Interviewer: An arginine on one of the target's helices meets two glutamates and a tyrosine from our antibody Fv. The target is a bacterial core-binding (CB) domain-containing protein.

Target sequence: MKPDDSWVNDWRYGLVPEKEREVSGHLLGVFQDFWRWAQLDQKSKTTRQRYGGALHALGGWAVEQIAEGKASEDVYQLLVEATSGGDGPLIHLDSEEWQRELDMVCRKLYQFLVSQS

Starting Fv: VH: EVQLQESGPSLVKPSQTLSLTCSVTGDSFTDDEWSWIRKFPGNKLEYMGYIDDSGRGYYHPSLKSRISITRDTSKNQYYLQLNSVTTEDTATYYCASELHEVWGAGTTVTVSS VL: DIVLTQSPATLSVTPGDSVSLSCRASQSAHRALHWYQQKSHESPRLLIKYASTLVSGIPSRFSGSGSGTDFTLSINSVETEDFGMYFCQQDVIVPYTFGGGTKLEIK

Co-folded model of the target and the binder:
């Protein structure tokens, strides 16, 4: 639901464990800042679950990209690049609804990320 | 496929309250952000405001004192209320969905004596 | 408020021509700049989102470019169904705003 330290353990890809842990800590920090910026603690349980699910999936995807050498290890830059087209990365290949929800959360995340510059 | 349809009066007298309904139909209905936009004679568009997935409204500053956007999720309806209208409020009014990236067909409202 | 200035106000062309429509923002919209088409008696239709992302179902003759303050919508080989109004819109800073529009009309 809400981003917490347990998410770091969920994002273990296994290829470069120490780098994965470091990056996961940075991603968690960004997602916790976003959570506060979007005032998600004040939203409905359904909304918090939607945002939590989307951010958790995005984090796992980001760690995988970094572990495989496919993306910047600067998590802020990685997230801006991943969201700057109006849709998030394609993660939910077999659920158009879940992917649509991910994409909407990514549009909000983009608004947050650019407001920090 | 999600479809939006605006409804309400086509004629409203000055100083009265304009009330419009956006009815939502389709196969997927989740919490969303719902916008109201209007198009004036002369093709000028104004983003009036939106209601977020928590029911909180966000409004254009020029309208803030007289606009209200609300919802009834059990009826799949979203509402616009604009108080104290003048002839300058004559426009075509649209509702729109952020999640589905679609607009309704629009409804034309004339404010006249 | 971010003011969006579209130019030209009117563009008269023959089907088959390629055209470019400009949208300039008074302060950075980053990539959160979107293009709509509105034909007579129709609702606006989203063509391009986030400066350059083509919306599903929109013909590939439409494309968008730019970021920050200068944005362009391009139509390669205009078809008769493309005539109408074109609006840019930003949603980076509340209040969200639209440009004044460009009318694409048959010469």
């Amino acid at each position: 639901m809400k981003p917490d330290d347990s998410w770091v353990n969920d994002w273990r890809y296994g290829l470069v464990p120490e780098k994965e842990r470091e990056v996961s800590g940075h991603l968690l920090g960004v997602f916790q800042d976003f959570w506060r910026w979007a005032q998600l603690d004040q939203k409905s349980k359904t909304t918090r679950q939607r945002y939590g699910g989307a951010l958790h999936a995005l984090g796992g995807w980001a760690v995988e990209q970094i572990a495989e050498g496919k993306a910047s290890e600067d998590v802020y830059q990685l997230l801006v690049e991943a969201t700057s087209g109006g849709d998030g990365p394609l993660i939910h290949l077999d659920s158009e609804e879940w992917q649509r929800e991910l994409d909407m959360v990514c549009r909000k995340l983009y608004q947050f990320l650019v407001s920090q510059s | 496929e999600v479809q939006l349809q605006e409804s309400g009066p086509s004629l409203v007298k000055p100083s009265q309250t304009l009330s419009l309904t956006c009815s939502v139909t389709g196969d997927s209905f989740t919490d969303d952000e719902w916008s109201w936009i209007r198009k004036f004679p002369g093709n000028k568009l104004e983003y009036m405001g939106y209601i977020d997935d928590s029911g909180r409204g966000y409004y254009h500053p020029s309208l803030k004192s007289r606009i209200s956007i609300t919802r009834d999720t059990s009826k799949n309806q979203y509402y616009l209320q604009l108080n104290s209208v003048t002839t300058e409020d004559t426009a075509t009014y649209y509702c729109a969905s952020e999640l589905h990236e679609v607009w309704g067909a629009g409804t034309t409202v004339t404010v006249s004596s | 408020d971010i003011v969006l200035t579209q130019s030209p106000a009117t563009l008269s062309v023959t089907p088959g021509d390629s055209v470019s429509l400009s949208c300039r923002a008074s302060q950075s919209a980053h990539r959160a700049l979107h293009w709509y088409q509105q034909k007579s008696h129709e609702s606006p239709r989203l063509l391009i989102k986030y400066a350059s992302t083509l919306v599903s179902g929109i013909p590939s003759r439409f494309s968008g470019s730019g970021s920050g303050t200068d944005f362009t919508l391009s139509i390669n080989s205009v078809e008769t169904e493309d005539f109408g109004m074109y609006f840019c819109q930003q949603d980076v800073i509340v209040p969200y705003t639209f440009g004044g529009g460009t009318k694409l009309e048959i010469k």

Designer: Every structure and outcome here is predicted by a model, with no binding measured. Numbering runs sequentially along each chain. Heavy-chain and light-chain residues are the binder's, and the residues they contact are the target's. Each step modifies the working design, and only improvements carry forward.

Interviewer: Light-chain Arg31, in CDR-L1, hydrogen-bonds to the backbone of Ser84 and, through its own backbone, to Tyr110. Does asparagine in its place help or harm predicted binding?

Designer: It harms it greatly. The model finds no reliable placement for the binder, so arginine's reach or charge may matter.

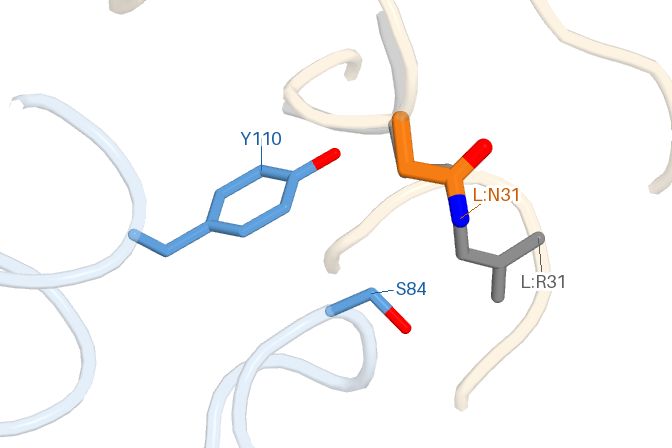
Asparagine in place of light-chain Arg31 near Ser84 and Tyr110, with the old side chain gray, the new one orange and target residues blue. Here and below, any dashes link polar atoms that lie close in one sampled model; the description keeps to bonds found in a majority of the models.

Interviewer: Take proline there, with isoleucine in place of heavy-chain Thr30, which grazes Glu97 and Glu101. Does modelled binding improve or worsen?

Designer: It worsens sharply, again without a dependable pose. Proline lacks a backbone NH and restricts the loop, though either substitution could contribute.

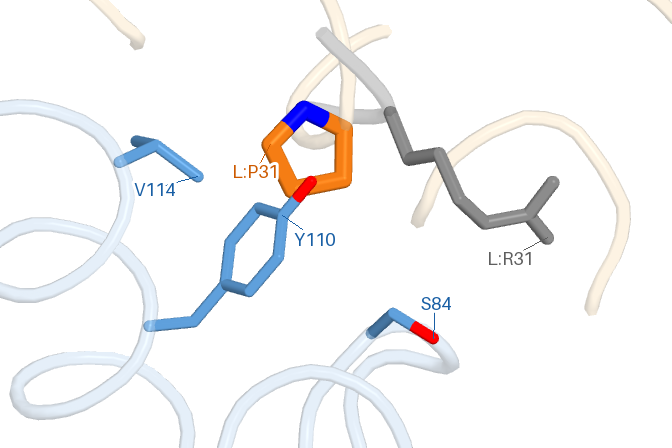
Proline in place of light-chain Arg31, overlaid on the earlier pose near Ser84, Tyr110 and Val114.

Interviewer: Heavy-chain Ser28 brushes Glu97 and Arg100, and light-chain His30 rests against Val114. Do lysine and phenylalanine, respectively, reduce predicted affinity?

Designer: Yes, it seems to decrease. The lysine finds no lasting partner and the phenylalanine still meets Val114, so the contacts leave the loss unexplained.

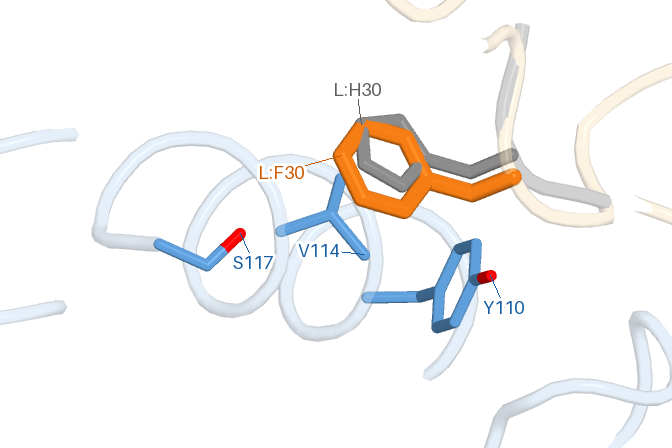
Phenylalanine in place of light-chain His30, near Tyr110, Val114 and Ser117.

Interviewer: In CDR-H2, heavy-chain Asp52 forms a salt bridge with Lys43, and heavy-chain Arg56 hydrogen-bonds to Gln39 and Gln42. Do glycine at 52 and isoleucine at 56 help or harm?

Designer: Neither, really, in the prediction. Both positions lose contact, so those bonds may be dispensable, or the substitutions may offset each other.

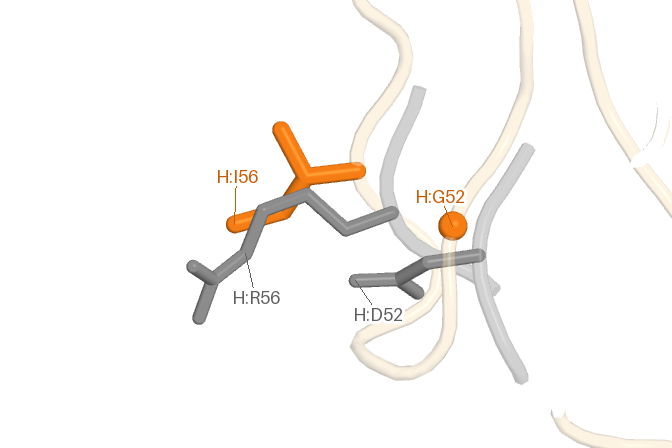
Glycine and isoleucine in place of heavy-chain Asp52 and Arg56, with the old binder overlaid on the new pose.

Interviewer: Heavy-chain Asp31, in CDR-H1, hydrogen-bonds to Thr47 and, by its backbone, to Arg50. Does leucine in its place improve or worsen binding?

Designer: It improves predicted binding and joins the working design. Leucine nestles against Arg50, Tyr51 and Glu101, while heavy-chain Ser54 gains a bond to Thr47. The ring and the long side-chain stems probably suit a nonpolar neighbor, and Glu101 no longer faces a like charge here.

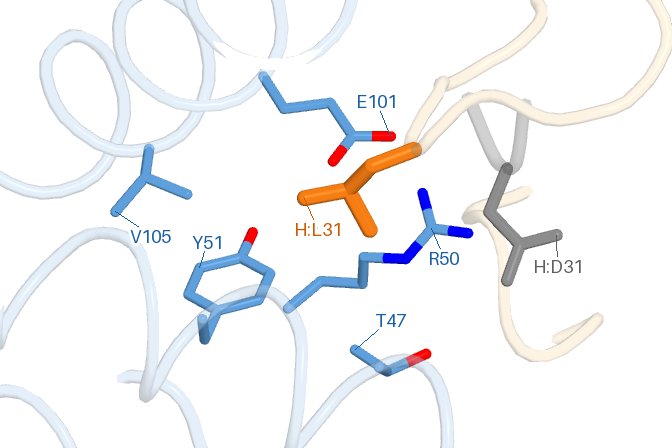
Leucine in place of heavy-chain Asp31 among Thr47, Arg50, Tyr51 and Glu101, with the old binder overlaid on the new pose.

Interviewer: Light-chain Lys49, a framework residue, pairs with Asp87 but sits near the similarly charged Arg107. Does tryptophan there, with leucine in place of light-chain Arg31, reduce affinity?

Designer: Yes, predicted affinity falls. Tryptophan lies against Gly86, Asp87 and Arg107, and leucine keeps only the Tyr110 bond. The Asp87 salt bridge disappears, as does heavy-chain Glu101's with Arg107, and packing may not repay them.

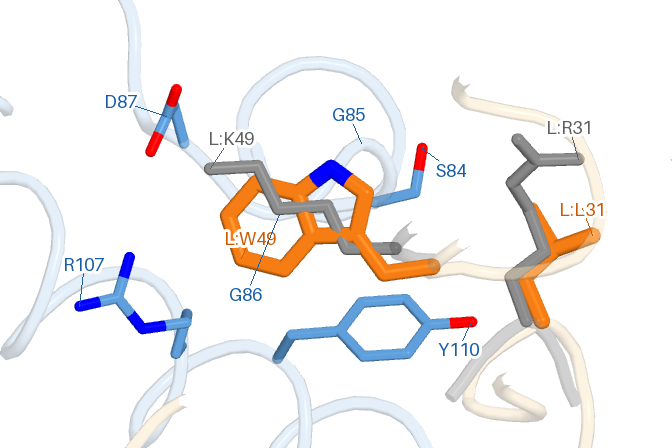
Tryptophan and leucine in place of light-chain Lys49 and Arg31, near Ser84, Asp87, Arg107 and Tyr110.

Interviewer: Consider serine in place of light-chain Lys49, plus leucine in place of light-chain Val92, which skims Val114. Help or harm?

Designer: They do substantial harm to modelled binding. Serine only brushes Gly85, and leucine only brushes Gln111 and Val114. Losing the Asp87 bridge is a plausible cause, though no step tests that alone.

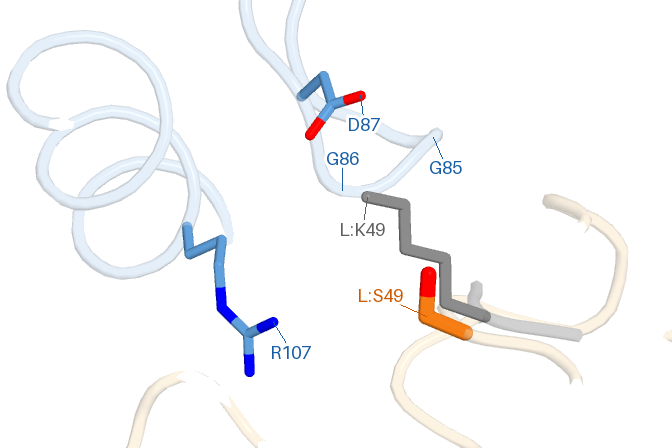
Serine in place of light-chain Lys49, near Gly85, Gly86, Asp87 and Arg107.

Interviewer: Heavy-chain Phe29 lightly contacts Arg50, Glu97 and Glu101. Does glutamate there, with tryptophan in place of light-chain His30 beside Val114, improve or worsen things?

Designer: Predicted binding worsens. Tryptophan adds contact with Ser117, and the glutamate's backbone bonds to Arg50. But its charge lies near Glu97, and heavy-chain Leu31 loses its packing, so repulsion may be displacing that loop.

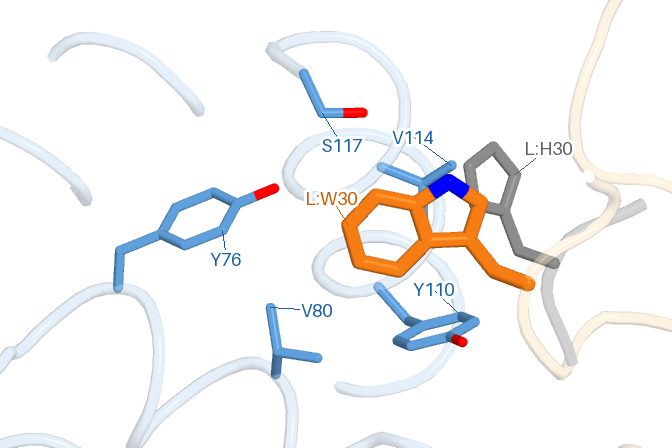
Tryptophan in place of light-chain His30, near Tyr110, Val114 and Ser117.

Interviewer: Heavy-chain Leu99, in CDR-H3, leans on Arg100 and Met104. Does tyrosine in its place reduce affinity?

Designer: No, computed affinity seems steady. Tyrosine keeps both contacts and adds Arg107, but light-chain Tyr50 loses its hold on that arginine. It looks like an even trade.

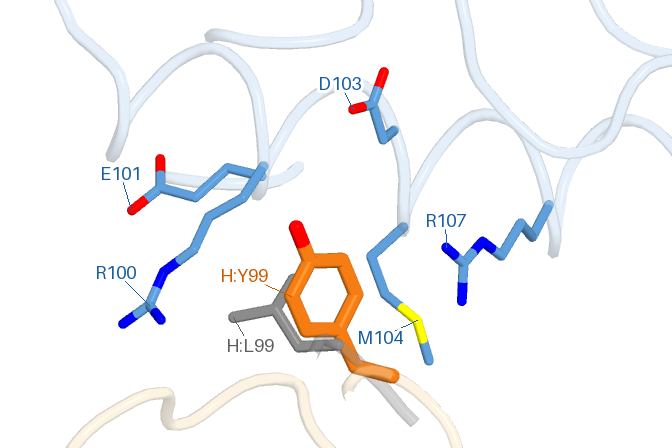
Tyrosine in place of heavy-chain Leu99, near Arg100, Met104 and Arg107.

Interviewer: Light-chain Tyr50, in CDR-L2, covers Ser84, Gly85, Gly86, Arg107 and Tyr110. Does arginine in its place help or harm?

Designer: Neither, by the prediction. Arginine retains most of the packing and bonds to the backbones of Thr83, Ser84 and Arg107, while light-chain Arg31 loses its Ser84 bond. Either large side chain apparently suits this surface.

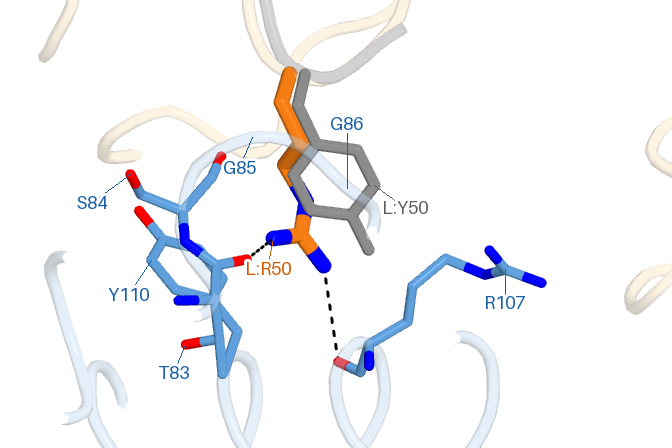
Arginine in place of light-chain Tyr50, near Thr83, Ser84, Gly85, Gly86, Arg107 and Tyr110.

Interviewer: Heavy-chain Ser54 touches Lys43 and hydrogen-bonds to Thr47 and the Ser44 backbone. Light-chain Ala32 just reaches Tyr110. Do glycine and arginine, respectively, improve or worsen binding?

Designer: They worsen the prediction severely, leaving no trustworthy pose. Glycine removes a bonding hydroxyl, and arginine may crowd a small space.

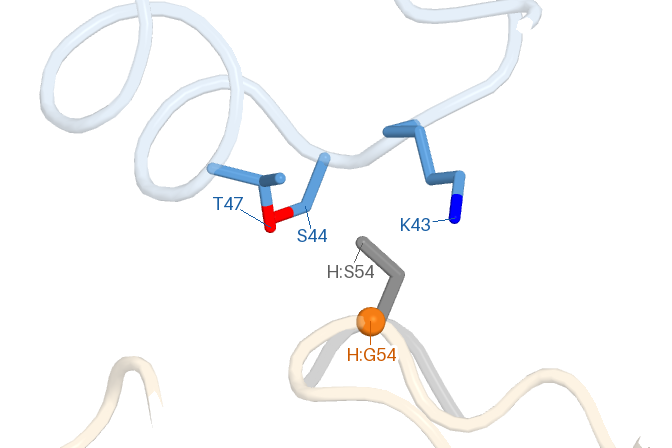
Glycine in place of heavy-chain Ser54, overlaid on the earlier pose near Lys43, Ser44 and Thr47.

Interviewer: Does tryptophan in place of light-chain Ala32, with arginine in place of heavy-chain Asp52, the partner of Lys43, reduce affinity?

Designer: Yes, predicted affinity drops steeply, and the binder's placement is uncertain. Crowding is again possible, but so is repulsion between the arginine and Lys43.

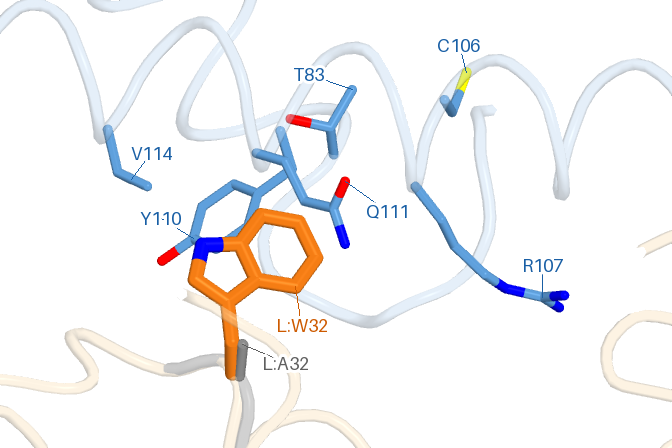
Tryptophan in place of light-chain Ala32, overlaid on the earlier pose near Arg107, Tyr110 and Gln111.

Interviewer: Heavy-chain Asp53 touches and hydrogen-bonds to Thr47. Does phenylalanine there, with aspartate in place of heavy-chain Ser54, help or harm?

Designer: The pair helps modelled binding, and both carry forward. Phenylalanine settles against Thr46. Aspartate keeps serine's contacts and adds packing and another hydrogen bond with Ser44. A carboxylate plausibly suits these hydroxyls at the start of a helix, though the credit can't be divided.

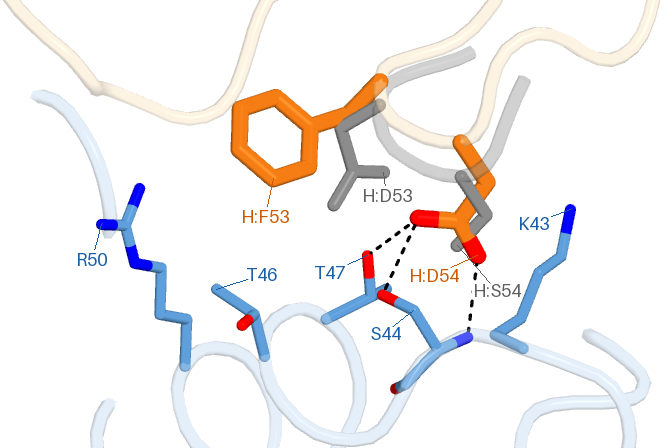
Phenylalanine and aspartate in place of heavy-chain Asp53 and Ser54, near Lys43, Ser44, Thr46 and Thr47.

Interviewer: Now combine tyrosine in place of heavy-chain Leu99, against Arg100 and Met104, with asparagine in place of light-chain Arg31, bonded to Ser84 and Tyr110. Better or worse?

Designer: Predicted binding is far worse. The earlier single substitutions point to asparagine. Yet it still bonds to Ser84 and touches Tyr110, and tyrosine keeps leucine's partners, so those contacts don't explain the drop.

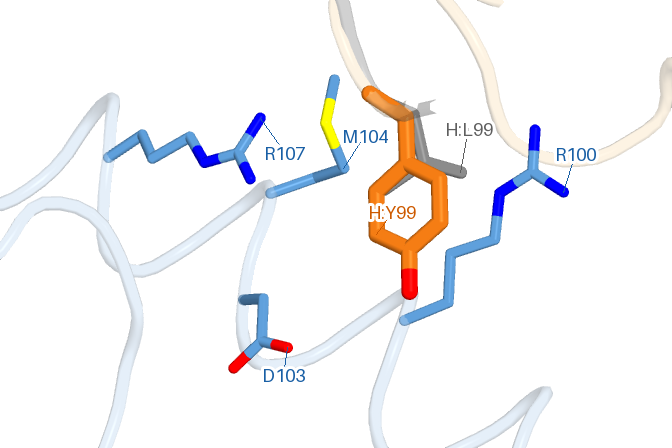
Tyrosine in place of heavy-chain Leu99, near Arg100, Asp103, Met104 and Arg107.

Interviewer: Heavy-chain Arg56 now sits near the positive Lys43, and heavy-chain His100 rests on Arg100. Do aspartate at 56 and glutamine at 100 reduce affinity?

Designer: No, predicted affinity increases, and both enter the working design. Aspartate forms a salt bridge with Lys43, while glutamine only grazes Arg100. Heavy-chain Phe29 and Thr30 gain contacts with Glu96 and Glu97, respectively. Turning repulsion into attraction is a likely reason, although aspartate isn't tested alone.

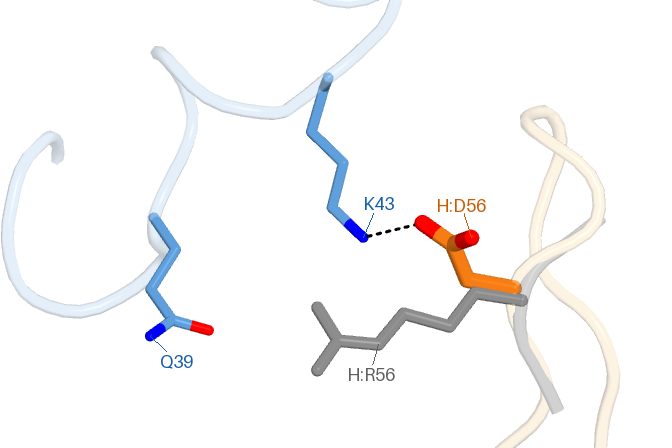
Aspartate in place of heavy-chain Arg56, near Gln39 and Lys43.

Interviewer: Does arginine in place of heavy-chain Phe53, which lies against Thr46, help or harm?

Designer: Neither, in the model. Arginine hardly reaches Thr46, and hydrogen bonds rearrange nearby. The ring seems optional, which hints that heavy-chain Asp54, or removing Asp53, matters more.

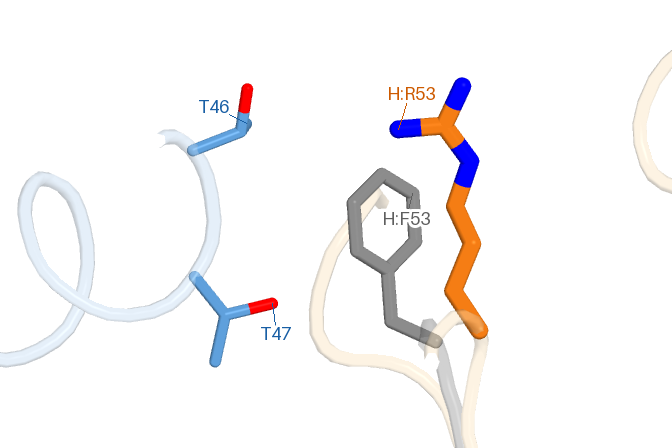
Arginine in place of heavy-chain Phe53, near Thr46 and Thr47.

Interviewer: Light-chain Ser52 has no regular target contact. Does threonine there, with asparagine in place of light-chain Arg31, improve or worsen binding?

Designer: It worsens predicted binding greatly. Threonine stays out of contact, asparagine keeps only the Tyr110 bond, and light-chain Thr53 loses its bond to the Gly85 backbone. Asparagine is the likelier cause, given its effect alone.

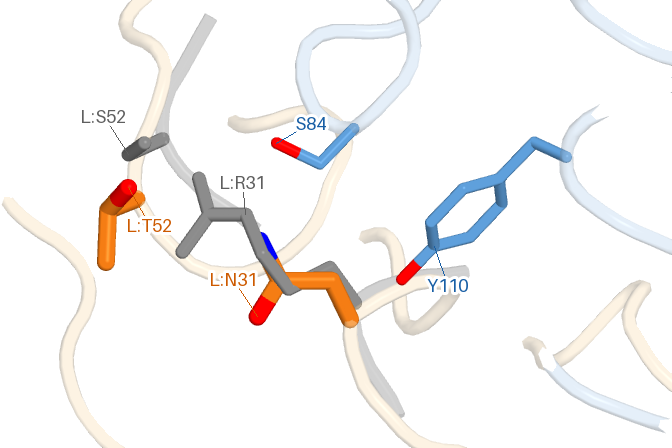
Asparagine and threonine in place of light-chain Arg31 and Ser52, with Ser84 and Tyr110.

Interviewer: Light-chain Tyr96, in CDR-L3, makes faint contact with Gln111. Does histidine in its place reduce affinity?

Designer: Yes, computed affinity decreases. Histidine loses that contact, and heavy-chain Phe29 and Thr30 let go of Glu97. Tyrosine may help position the two chains, but that is an inference.

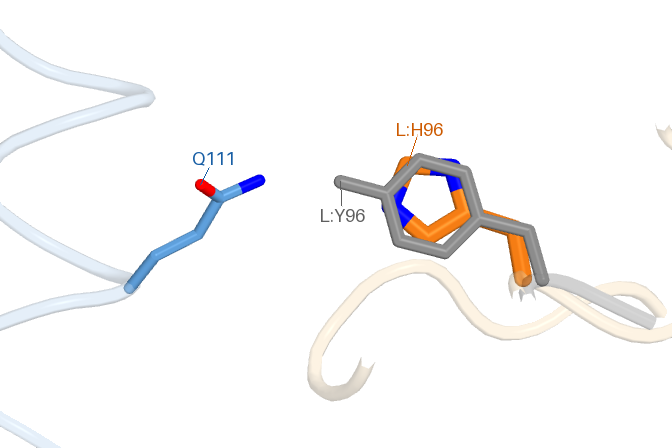
Histidine in place of light-chain Tyr96, near Gln111.

Interviewer: Which design is best overall?

Designer: The one with heavy-chain Leu31, Phe53, Asp54, Asp56 and Gln100, and the original light chain. Its predicted binding is far better than the start's, with a confidently modelled interface.

Final Fv: VH: EVQLQESGPSLVKPSQTLSLTCSVTGDSFTLDEWSWIRKFPGNKLEYMGYIDFDGDGYYHPSLKSRISITRDTSKNQYYLQLNSVTTEDTATYYCASELQEVWGAGTTVTVSS VL: DIVLTQSPATLSVTPGDSVSLSCRASQSAHRALHWYQQKSHESPRLLIKYASTLVSGIPSRFSGSGSGTDFTLSINSVETEDFGMYFCQQDVIVPYTFGGGTKLEIK

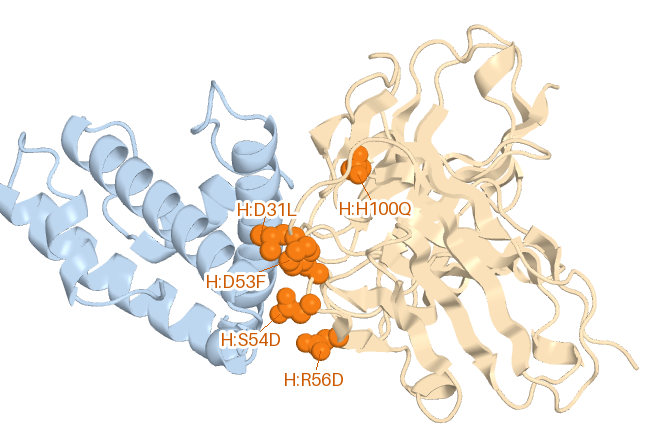
The final complex, with the target pale blue, the binder pale orange and side chains that differ from the start as orange spheres.

Interviewer: What does this target want from a binder?

Designer: The predictions favor a nonpolar side chain at heavy-chain 31, against Arg50 and Tyr51, and aspartates at heavy-chain 54 and 56, around Lys43, Ser44 and Thr47. Heavy-chain 99 takes leucine or tyrosine over Met104, and heavy-chain 53 is flexible in its needs. Heavy-chain Glu33 and Glu101 pair with Lys108 and Arg107, though neither is varied.

Along the Ser84 to Asp87 loop and Tyr110, the predictions favor keeping light-chain Arg31 and Lys49, with tyrosine or arginine at light-chain 50. They also favor keeping light-chain Tyr96. They argue most clearly against replacing light-chain Arg31. On weaker evidence from paired substitutions, they discourage bulk at light-chain 32, larger rings at light-chain 30, positive charge facing Lys43 and negative charge beside Glu97.